Designing a nanobody against XerD

The target was a segment of the integrase/recombinase XerD from Eubacteriales, a member of the tyrosine recombinase family.

Target sequence: MQELKLLTENYLSYCLYRKNLNPKTIKAYSIDLNQFINFMEYSRYEINKGGVSNYLTHIHKIFKPKTIKRKIACLKAFFNYLE

The site was a largely helical surface, formed by both ends of this segment and a stretch near its middle. The binder was a 126-residue nanobody, numbered sequentially rather than by an antibody scheme.

Starting design: QVQLVESGGGLVQAGGSLRLSCAASGNLTKPYVMGWYRQTPGSQRELVATIKRNISPGAGNTNYVDSVKGRFTISGDNAKNTVYLQMSSLKPEDTAVYYCNLVQVRSSDMSLYRYWGQGTQVTVSS

In silico complex, binder last:
Amino acid sequence: MQELKLLTENYLSYCLYRKNLNPKTIKAYSIDLNQFINFMEYSRYEINKGGVSNYLTHIHKIFKPKTIKRKIACLKAFFNYLE
Amino acid sequence: QVQLVESGGGLVQAGGSLRLSCAASGNLTKPYVMGWYRQTPGSQRELVATIKRNISPGAGNTNYVDSVKGRFTISGDNAKNTVYLQMSSLKPEDTAVYYCNLVQVRSSDMSLYRYWGQGTQVTVSS
């Protein structure tokens, strides 16, 4: 997962300097992305449809609907940036 | 599918330089990430550097691990779908098999498709 951690740094820098997102939004994205990466790393799931589905199931057990929506939106934006 | 062919490894004296190349072939019309990893016997592959390819302008399309910053440079040649790792001020601890890696992303289901090269040996003698 070292590679995704580096790509996260790139993405957050892009959000700050090119999209002009405010610092609170950047901090929230950093938390969401790190939580995703840590989950995939500790669980040893592959980053694919099945593994990501397991992460989504995990956050649905823990977080309120509004927080889940934010985390999913953050993940989609990150993957769109990488695509 | 995507295939990667590495070249440029070899034996070099400490303080010397080498340039690794990785030529990618296959369907590469979408953005992708390329990187170099290295591995010594008995250890896991270690990320060395990454470069994001086919990107819009933005801050930082390259990244390095701390141990190689200032000594290694990753670059790309868009015309050839080729990525280079220029290694300078080489140390014996840089001795490893170096692997090229390519990642394509499918954002619709948040998945990554990984491809690896065969590896090229870099040996730095003291």

All structures and binding changes described here were computed, not measured. Each variant was built on the best design so far, the incumbent, and compared with it.

1. The first variant combined K52I, G58N, V105S and L112A. In CDR2, Lys52 had hydrogen-bonded to the target's Tyr81 backbone, while Gly58 had no stable contact. In CDR3, Val105 had rested on the target's Phe79 and Leu82, and Leu112 on its Leu4 and Ile47. The variant came out far behind in the prediction, with no reliable binding arrangement. Stripping hydrophobic surface from CDR3 may have contributed, though no substitution was isolated.

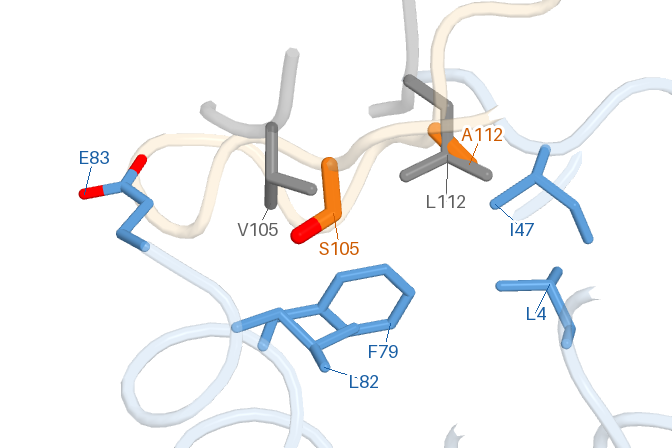
V105S and L112A near the target's Leu4, Ile47, Phe79 and Leu82, with old side chains gray, new ones orange and target residues blue. Each close-up shows one of several predicted models, with close polar atoms joined by dashes; the text follows the consensus of the predictions, so the two can differ.

2. S107T added a methyl group to a CDR3 serine that lay against the target's Phe79 and hydrogen-bonded to its Asn80 and Glu83. The predicted effect was negative, and the complex could not be modelled with confidence. Threonine keeps the hydroxyl, so its branch probably crowded a tight spot.

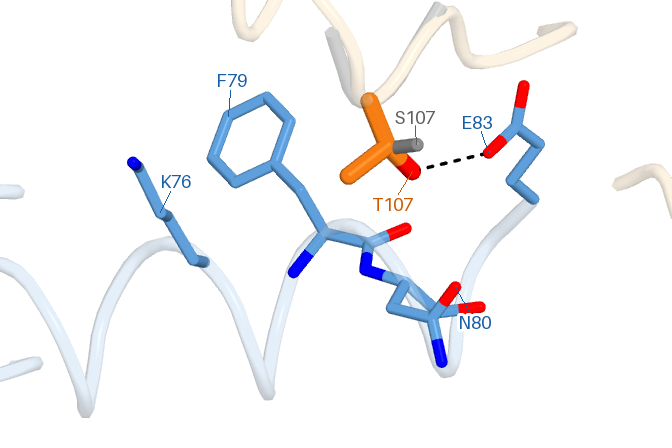
S107T beside the target's Phe79, Asn80 and Glu83.

3. V105A and L112F shrank the side chain on the target's Phe79 and Leu82 and enlarged the one on its Leu4 and Ile47. The pair was predicted to be deleterious. No dependable structure emerged, so there were no contacts to explain why.

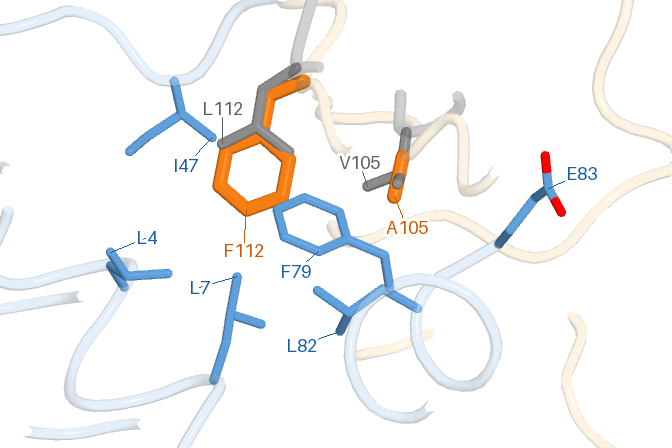
V105A and L112F near the target's Leu4, Ile47, Phe79 and Leu82.

4. K30R changed a CDR1 lysine that grazed the target's Glu83, and K52V replaced the lysine bonded to its Tyr81 backbone. This variant came out ahead in the prediction and became the incumbent. The binder shifted: Val52 settled on the target's Leu6 and Asn10, and Pro31 moved from the target's Glu83 onto Leu7, Tyr81 and Leu82. Arg30 made only glancing contact. Better hydrophobic packing was a plausible cause, though the substitutions were not separated.

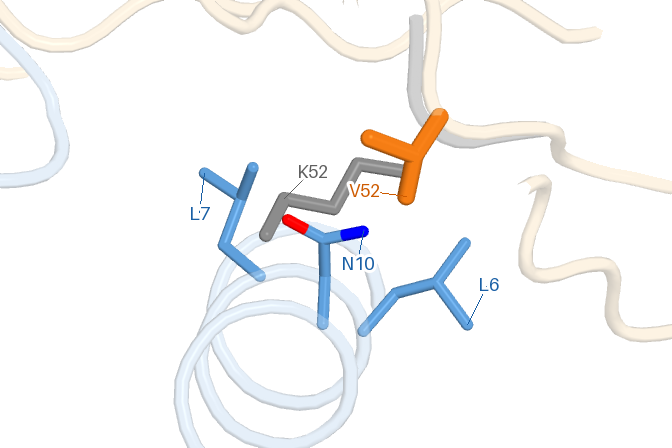
K52V near the target's Leu6, Leu7 and Asn10, with the old binder laid onto the new pose.

5. V52Y replaced the valine on the target's Leu6 and Asn10, and S108T altered a serine that brushed its Lys49. The predicted effect was negative. Tyr52 reached the target's Leu82 and Tyr81 backbone, Thr108 held no contact, and the binder shifted, returning Pro31 to the target's Glu83. Like lysine before it, a long side chain at 52 seemed to encourage a less favorable seating.

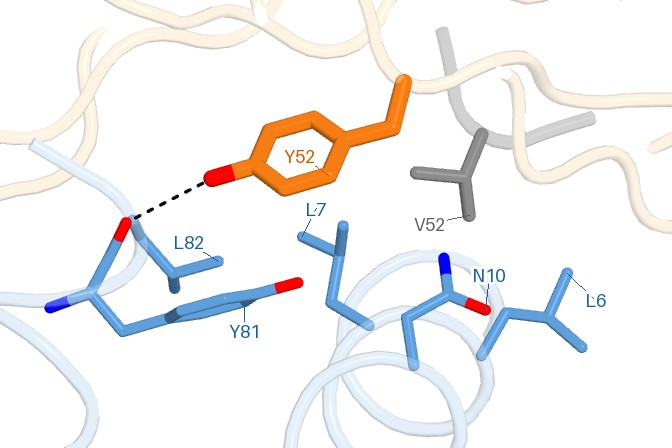
V52Y among the target's Leu6, Asn10, Tyr81 and Leu82.

6. V33S changed a CDR1 valine lying on the target's Glu3 and Leu7, while N101G removed a side chain at the edge of that glutamate. The variant fell behind in the prediction. Ser33 kept only the Leu7 contact, Gly101 had none, and the binder's Pro31 left the target's Leu7. Poorer coverage of the first helix, or a looser CDR3 base, could have been responsible.

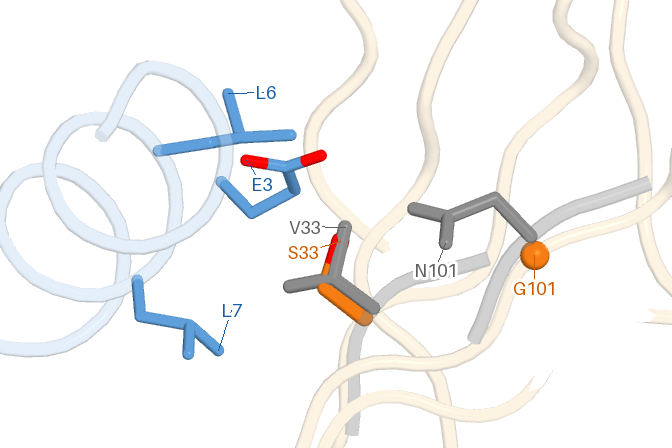
V33S and N101G near the target's Glu3, Leu6 and Leu7.

7. Next came T50V, S56A, D109Y and L112F. Thr50 had skimmed the target's Glu3 and Leu6, and Asp109 its Asn48 and Lys49; Ser56 had been free, and Leu112 had lain against the target's Ile47. The combination was predicted to be deleterious. Yet Val50 packed against the target's Leu6, and Phe112 added its Leu4 and Leu7, while Ala56 and Tyr109 stayed peripheral. The contacts did not explain the result, although losing a negative charge near the target's Lys49 may have mattered.

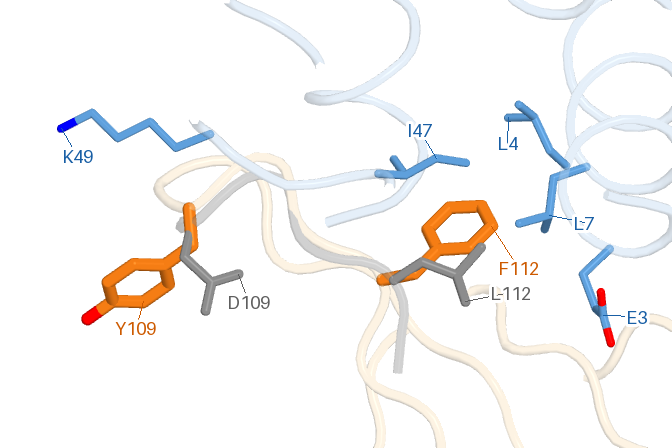
L112F and D109Y near the target's Leu4, Leu7, Ile47 and Lys49.

8. I55L reshaped a CDR2 residue that grazed the target's Asn10, and V103I lengthened a CDR3 residue resting on its Glu3. The predicted effect was negative. Leu55 lost touch with the target, and Ile103 found no new partner. These small contact changes offered no clear explanation.

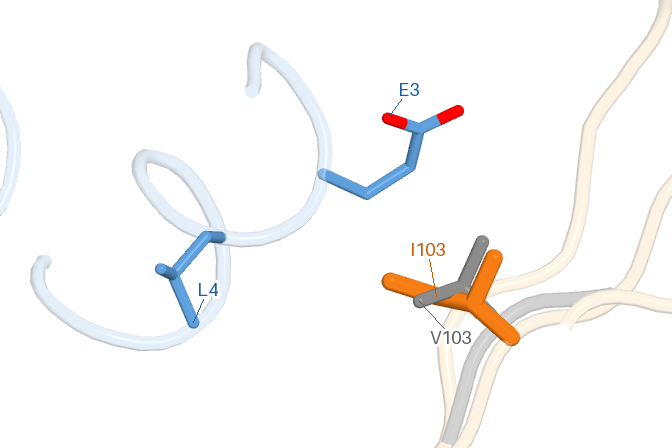
V103I beside the target's Glu3 and Leu4.

9. P31V replaced the CDR1 proline sitting on the target's Leu7, Tyr81 and Leu82. It was predicted to be beneficial and was carried forward. Val31 gave up Leu7 but formed a backbone hydrogen bond with the target's Leu82, and the neighboring Arg30 now bonded to the backbone of the target's Tyr81 and Leu82. Unlike proline, valine has a backbone NH to donate, which probably helped the loop pair with the end of the target's helix.

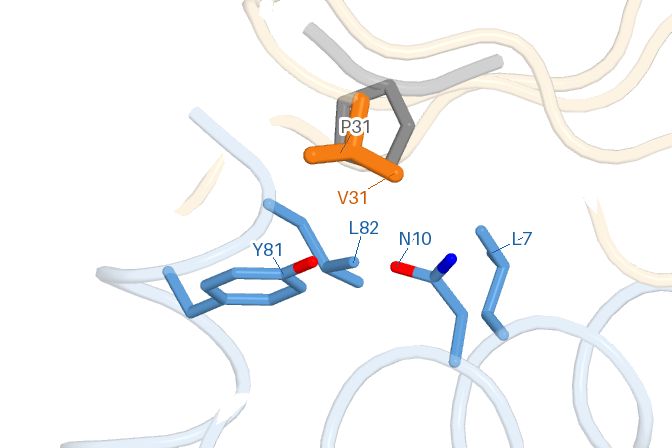
P31V near the target's Leu7, Tyr81 and Leu82.

10. S111P changed a CDR3 serine that leaned on the target's Asn48. The predicted effect was strongly negative. Pro111 added contacts with the target's Ile47 and Phe79, but the binder's Arg106 and Ser108 lost their bonds to the target's Glu83, and Met110 left its Lys49. Proline's rigid backbone likely strained the loop.

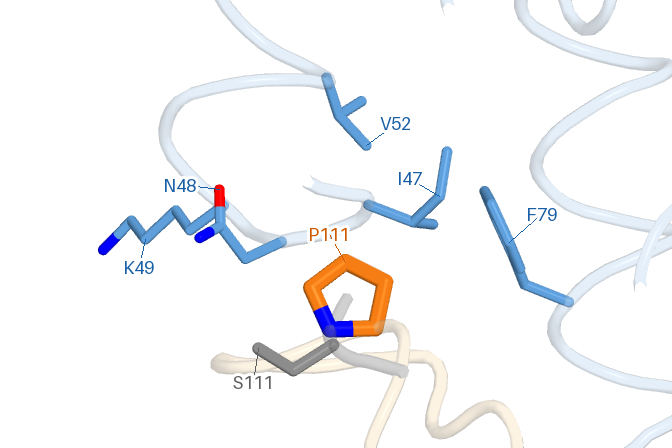
S111P near the target's Ile47, Asn48 and Phe79.

11. This variant carried N54H, P57E, S107A and L112F. Asn54 had brushed the target's Asn10, and Pro57 had made a backbone bond to its Arg18. Ser107 had touched the target's Phe79 and Glu83, and Leu112 its Ile47. The set was predicted to be neutral, leaving the incumbent in place. Glu57 formed a salt bridge with the target's Arg18, Ala107 kept a backbone bond to its Glu83, and Phe112 spread onto its Leu4, Leu7 and Phe79. Losses, including the binder's Asn61 bond to the target's Asn10, may have offset these gains.

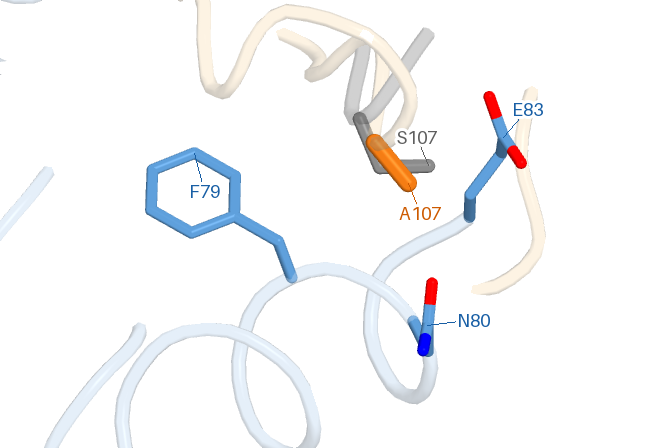
S107A beside the target's Phe79, Asn80 and Glu83.

12. T29H, Y32F, T50Y and S56Q came together. Thr29 had rested on the target's Glu83, while Tyr32, Thr50 and Ser56 had only skimmed its Leu7, Glu3 and Leu6, and Arg18, respectively. The variant came out about level in the prediction and was not kept. Tyr50 hydrogen-bonded to the target's Gln2 backbone, and Gln56 to its Arg18 and Tyr81; the CDR1 replacements kept their partners. Polar bonds at the rim compete with water, which may have limited their value.

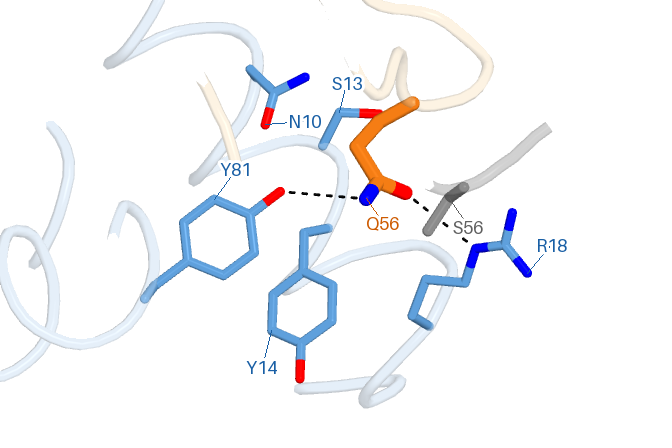
S56Q near the target's Asn10, Tyr14, Arg18 and Tyr81, with the old binder laid onto the new pose.

13. S56Y alone enlarged the serine at the edge of the target's Arg18. The predicted effect was negligible. Tyr56 lay against the target's Arg18 and Tyr81, suggesting that this position had room for bulk but little to gain from it.

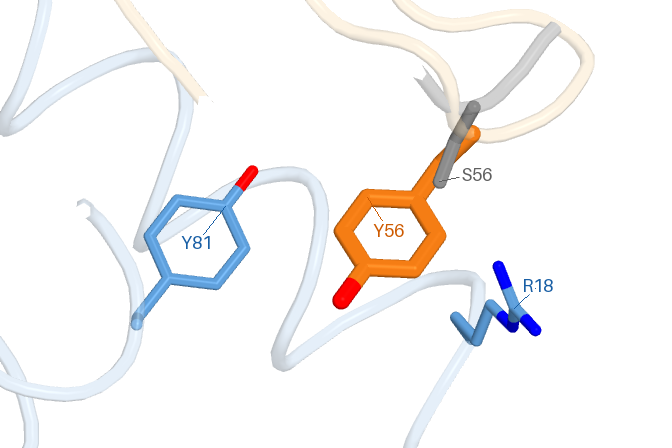
S56Y beside the target's Arg18 and Tyr81.

14. S107L replaced the serine that touched the target's Phe79 and bonded to its Glu83. It came out behind in the prediction. Leu107 reached the target's Asn80 but could form no side-chain hydrogen bond, and the binder's Ser108 lost its backbone bond to the target's Glu83. Since threonine had also fared poorly and alanine had been tolerated in a combination, size seemed the likelier problem.

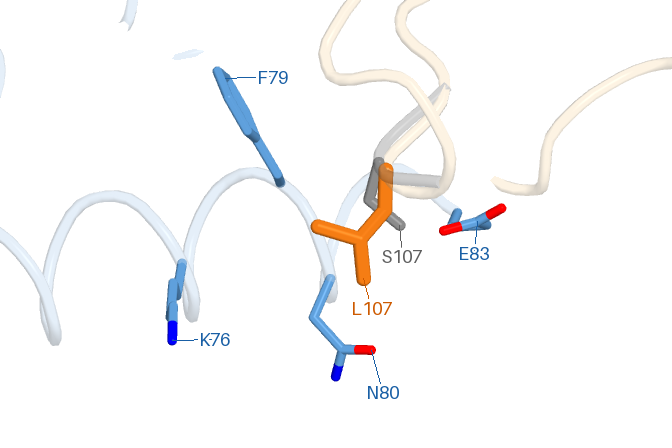
S107L near the target's Phe79, Asn80 and Glu83.

15. V31I lengthened the valine on the target's Tyr81 and Leu82. It was predicted to be neutral, so valine stayed. Ile31 kept the same packing and backbone bond, consistent with the backbone mattering more here than an extra carbon.

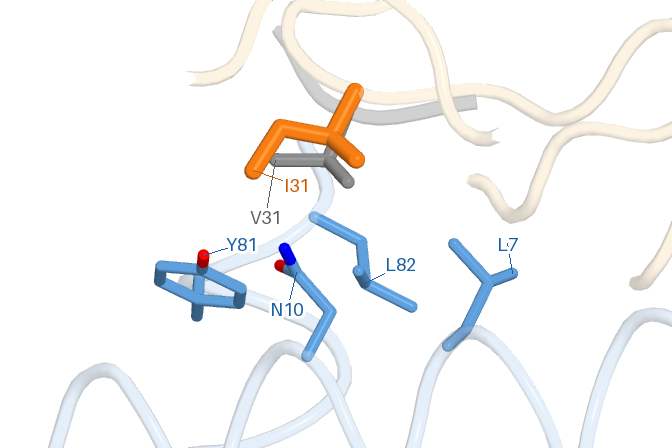
V31I beside the target's Tyr81 and Leu82.

16. T29S, V105A, S107A and L112F were then combined. Thr29 had touched the target's Glu83, Val105 its Phe79 and Leu82, Ser107 its Phe79 and Glu83, and Leu112 its Ile47. The predicted effect was positive, and this became the incumbent. The smaller residues kept their partners, Phe112 contacted the target's Leu4, Leu7, Ile47, Phe79 and Leu82, and the binder's Ser111 bonded to the target's Lys49 backbone. Alanine at 105 may have made room for the ring. However, that pair had come out behind in variant 3, so any benefit apparently depended on the surrounding substitutions.

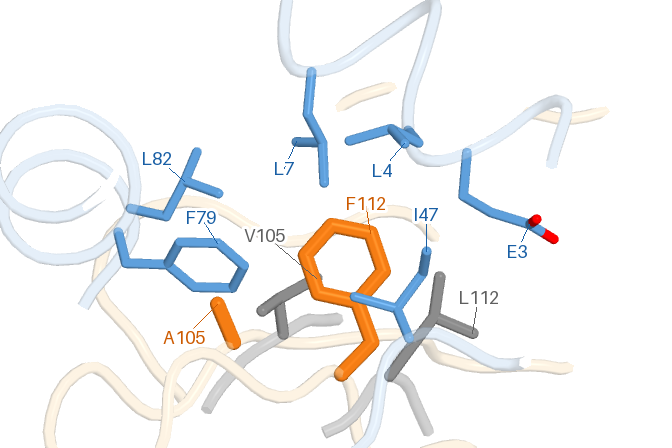
L112F and V105A among the target's Leu4, Leu7, Ile47, Phe79 and Leu82.

17. R53M removed the charge from a CDR2 residue with no lasting target contact. The prediction was essentially unchanged, and the incumbent stood. Met53 also stayed clear of the target, which probably explained the indifference.

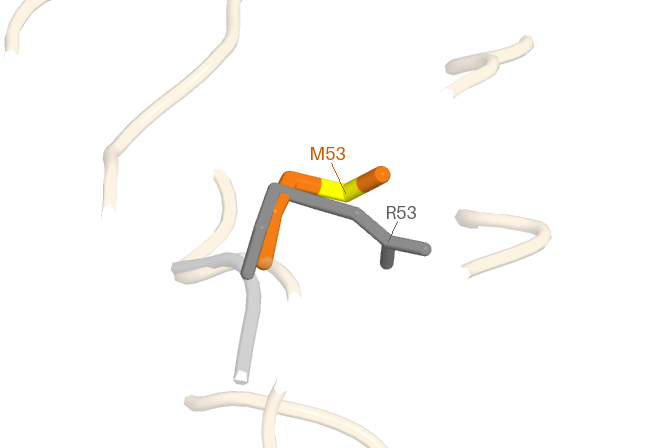
R53M, with no target residue close enough to be drawn.

18. M110F replaced the CDR3 methionine nestled against the target's Val52, Leu75, Lys76 and Phe79. It was predicted to be neutral and was not kept. Phe110 touched the same residues, suggesting that either large hydrophobic side chain could fill this patch.

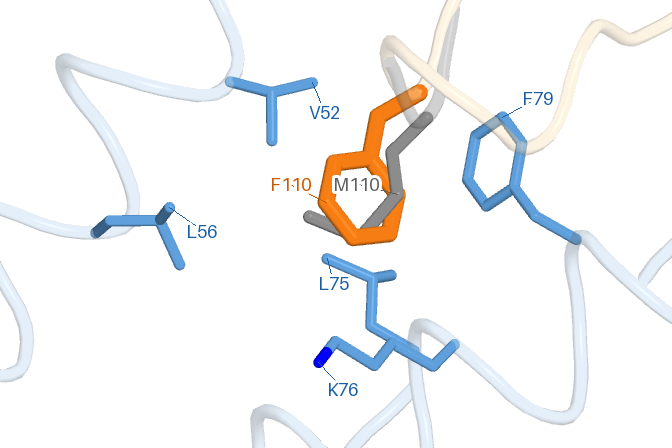
M110F among the target's Val52, Leu75, Lys76 and Phe79.

Variant 16 was the best overall, far ahead of the start in the prediction and with a confidently modelled interface. It carried T29S, K30R, P31V, K52V, V105A, S107A and L112F.

Final design: QVQLVESGGGLVQAGGSLRLSCAASGNLSRVYVMGWYRQTPGSQRELVATIVRNISPGAGNTNYVDSVKGRFTISGDNAKNTVYLQMSSLKPEDTAVYYCNLVQARASDMSFYRYWGQGTQVTVSS

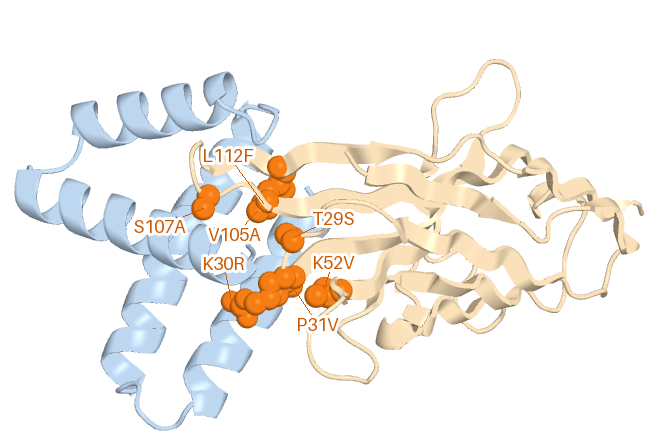
The final complex, with the target pale blue, the binder pale orange and side chains that differ from the start as orange spheres.

Overall, the predictions favored a CDR3 that covered the target's hydrophobic face: phenylalanine at binder position 112 among the target's Leu4, Leu7, Ile47, Phe79 and Leu82, small residues at 105 and 107, and methionine or phenylalanine at 110. Support for the choices at 105 and 112 came only from a combination. In CDR1, the predictions favored valine or isoleucine at 31, with a backbone free to pair with the target's Leu82. Compact valines at binder positions 33 and 52 covered the first helix, while the binder's Tyr37 and Arg114 supplied a hydrogen bond and a salt bridge to the target's Glu3, though neither was varied.

The predictions argued against proline at binder positions 31 and 111, threonine or leucine at 107 and, less directly, long side chains at 52. Extra contacts around the target's Arg18 brought no clear predicted gain.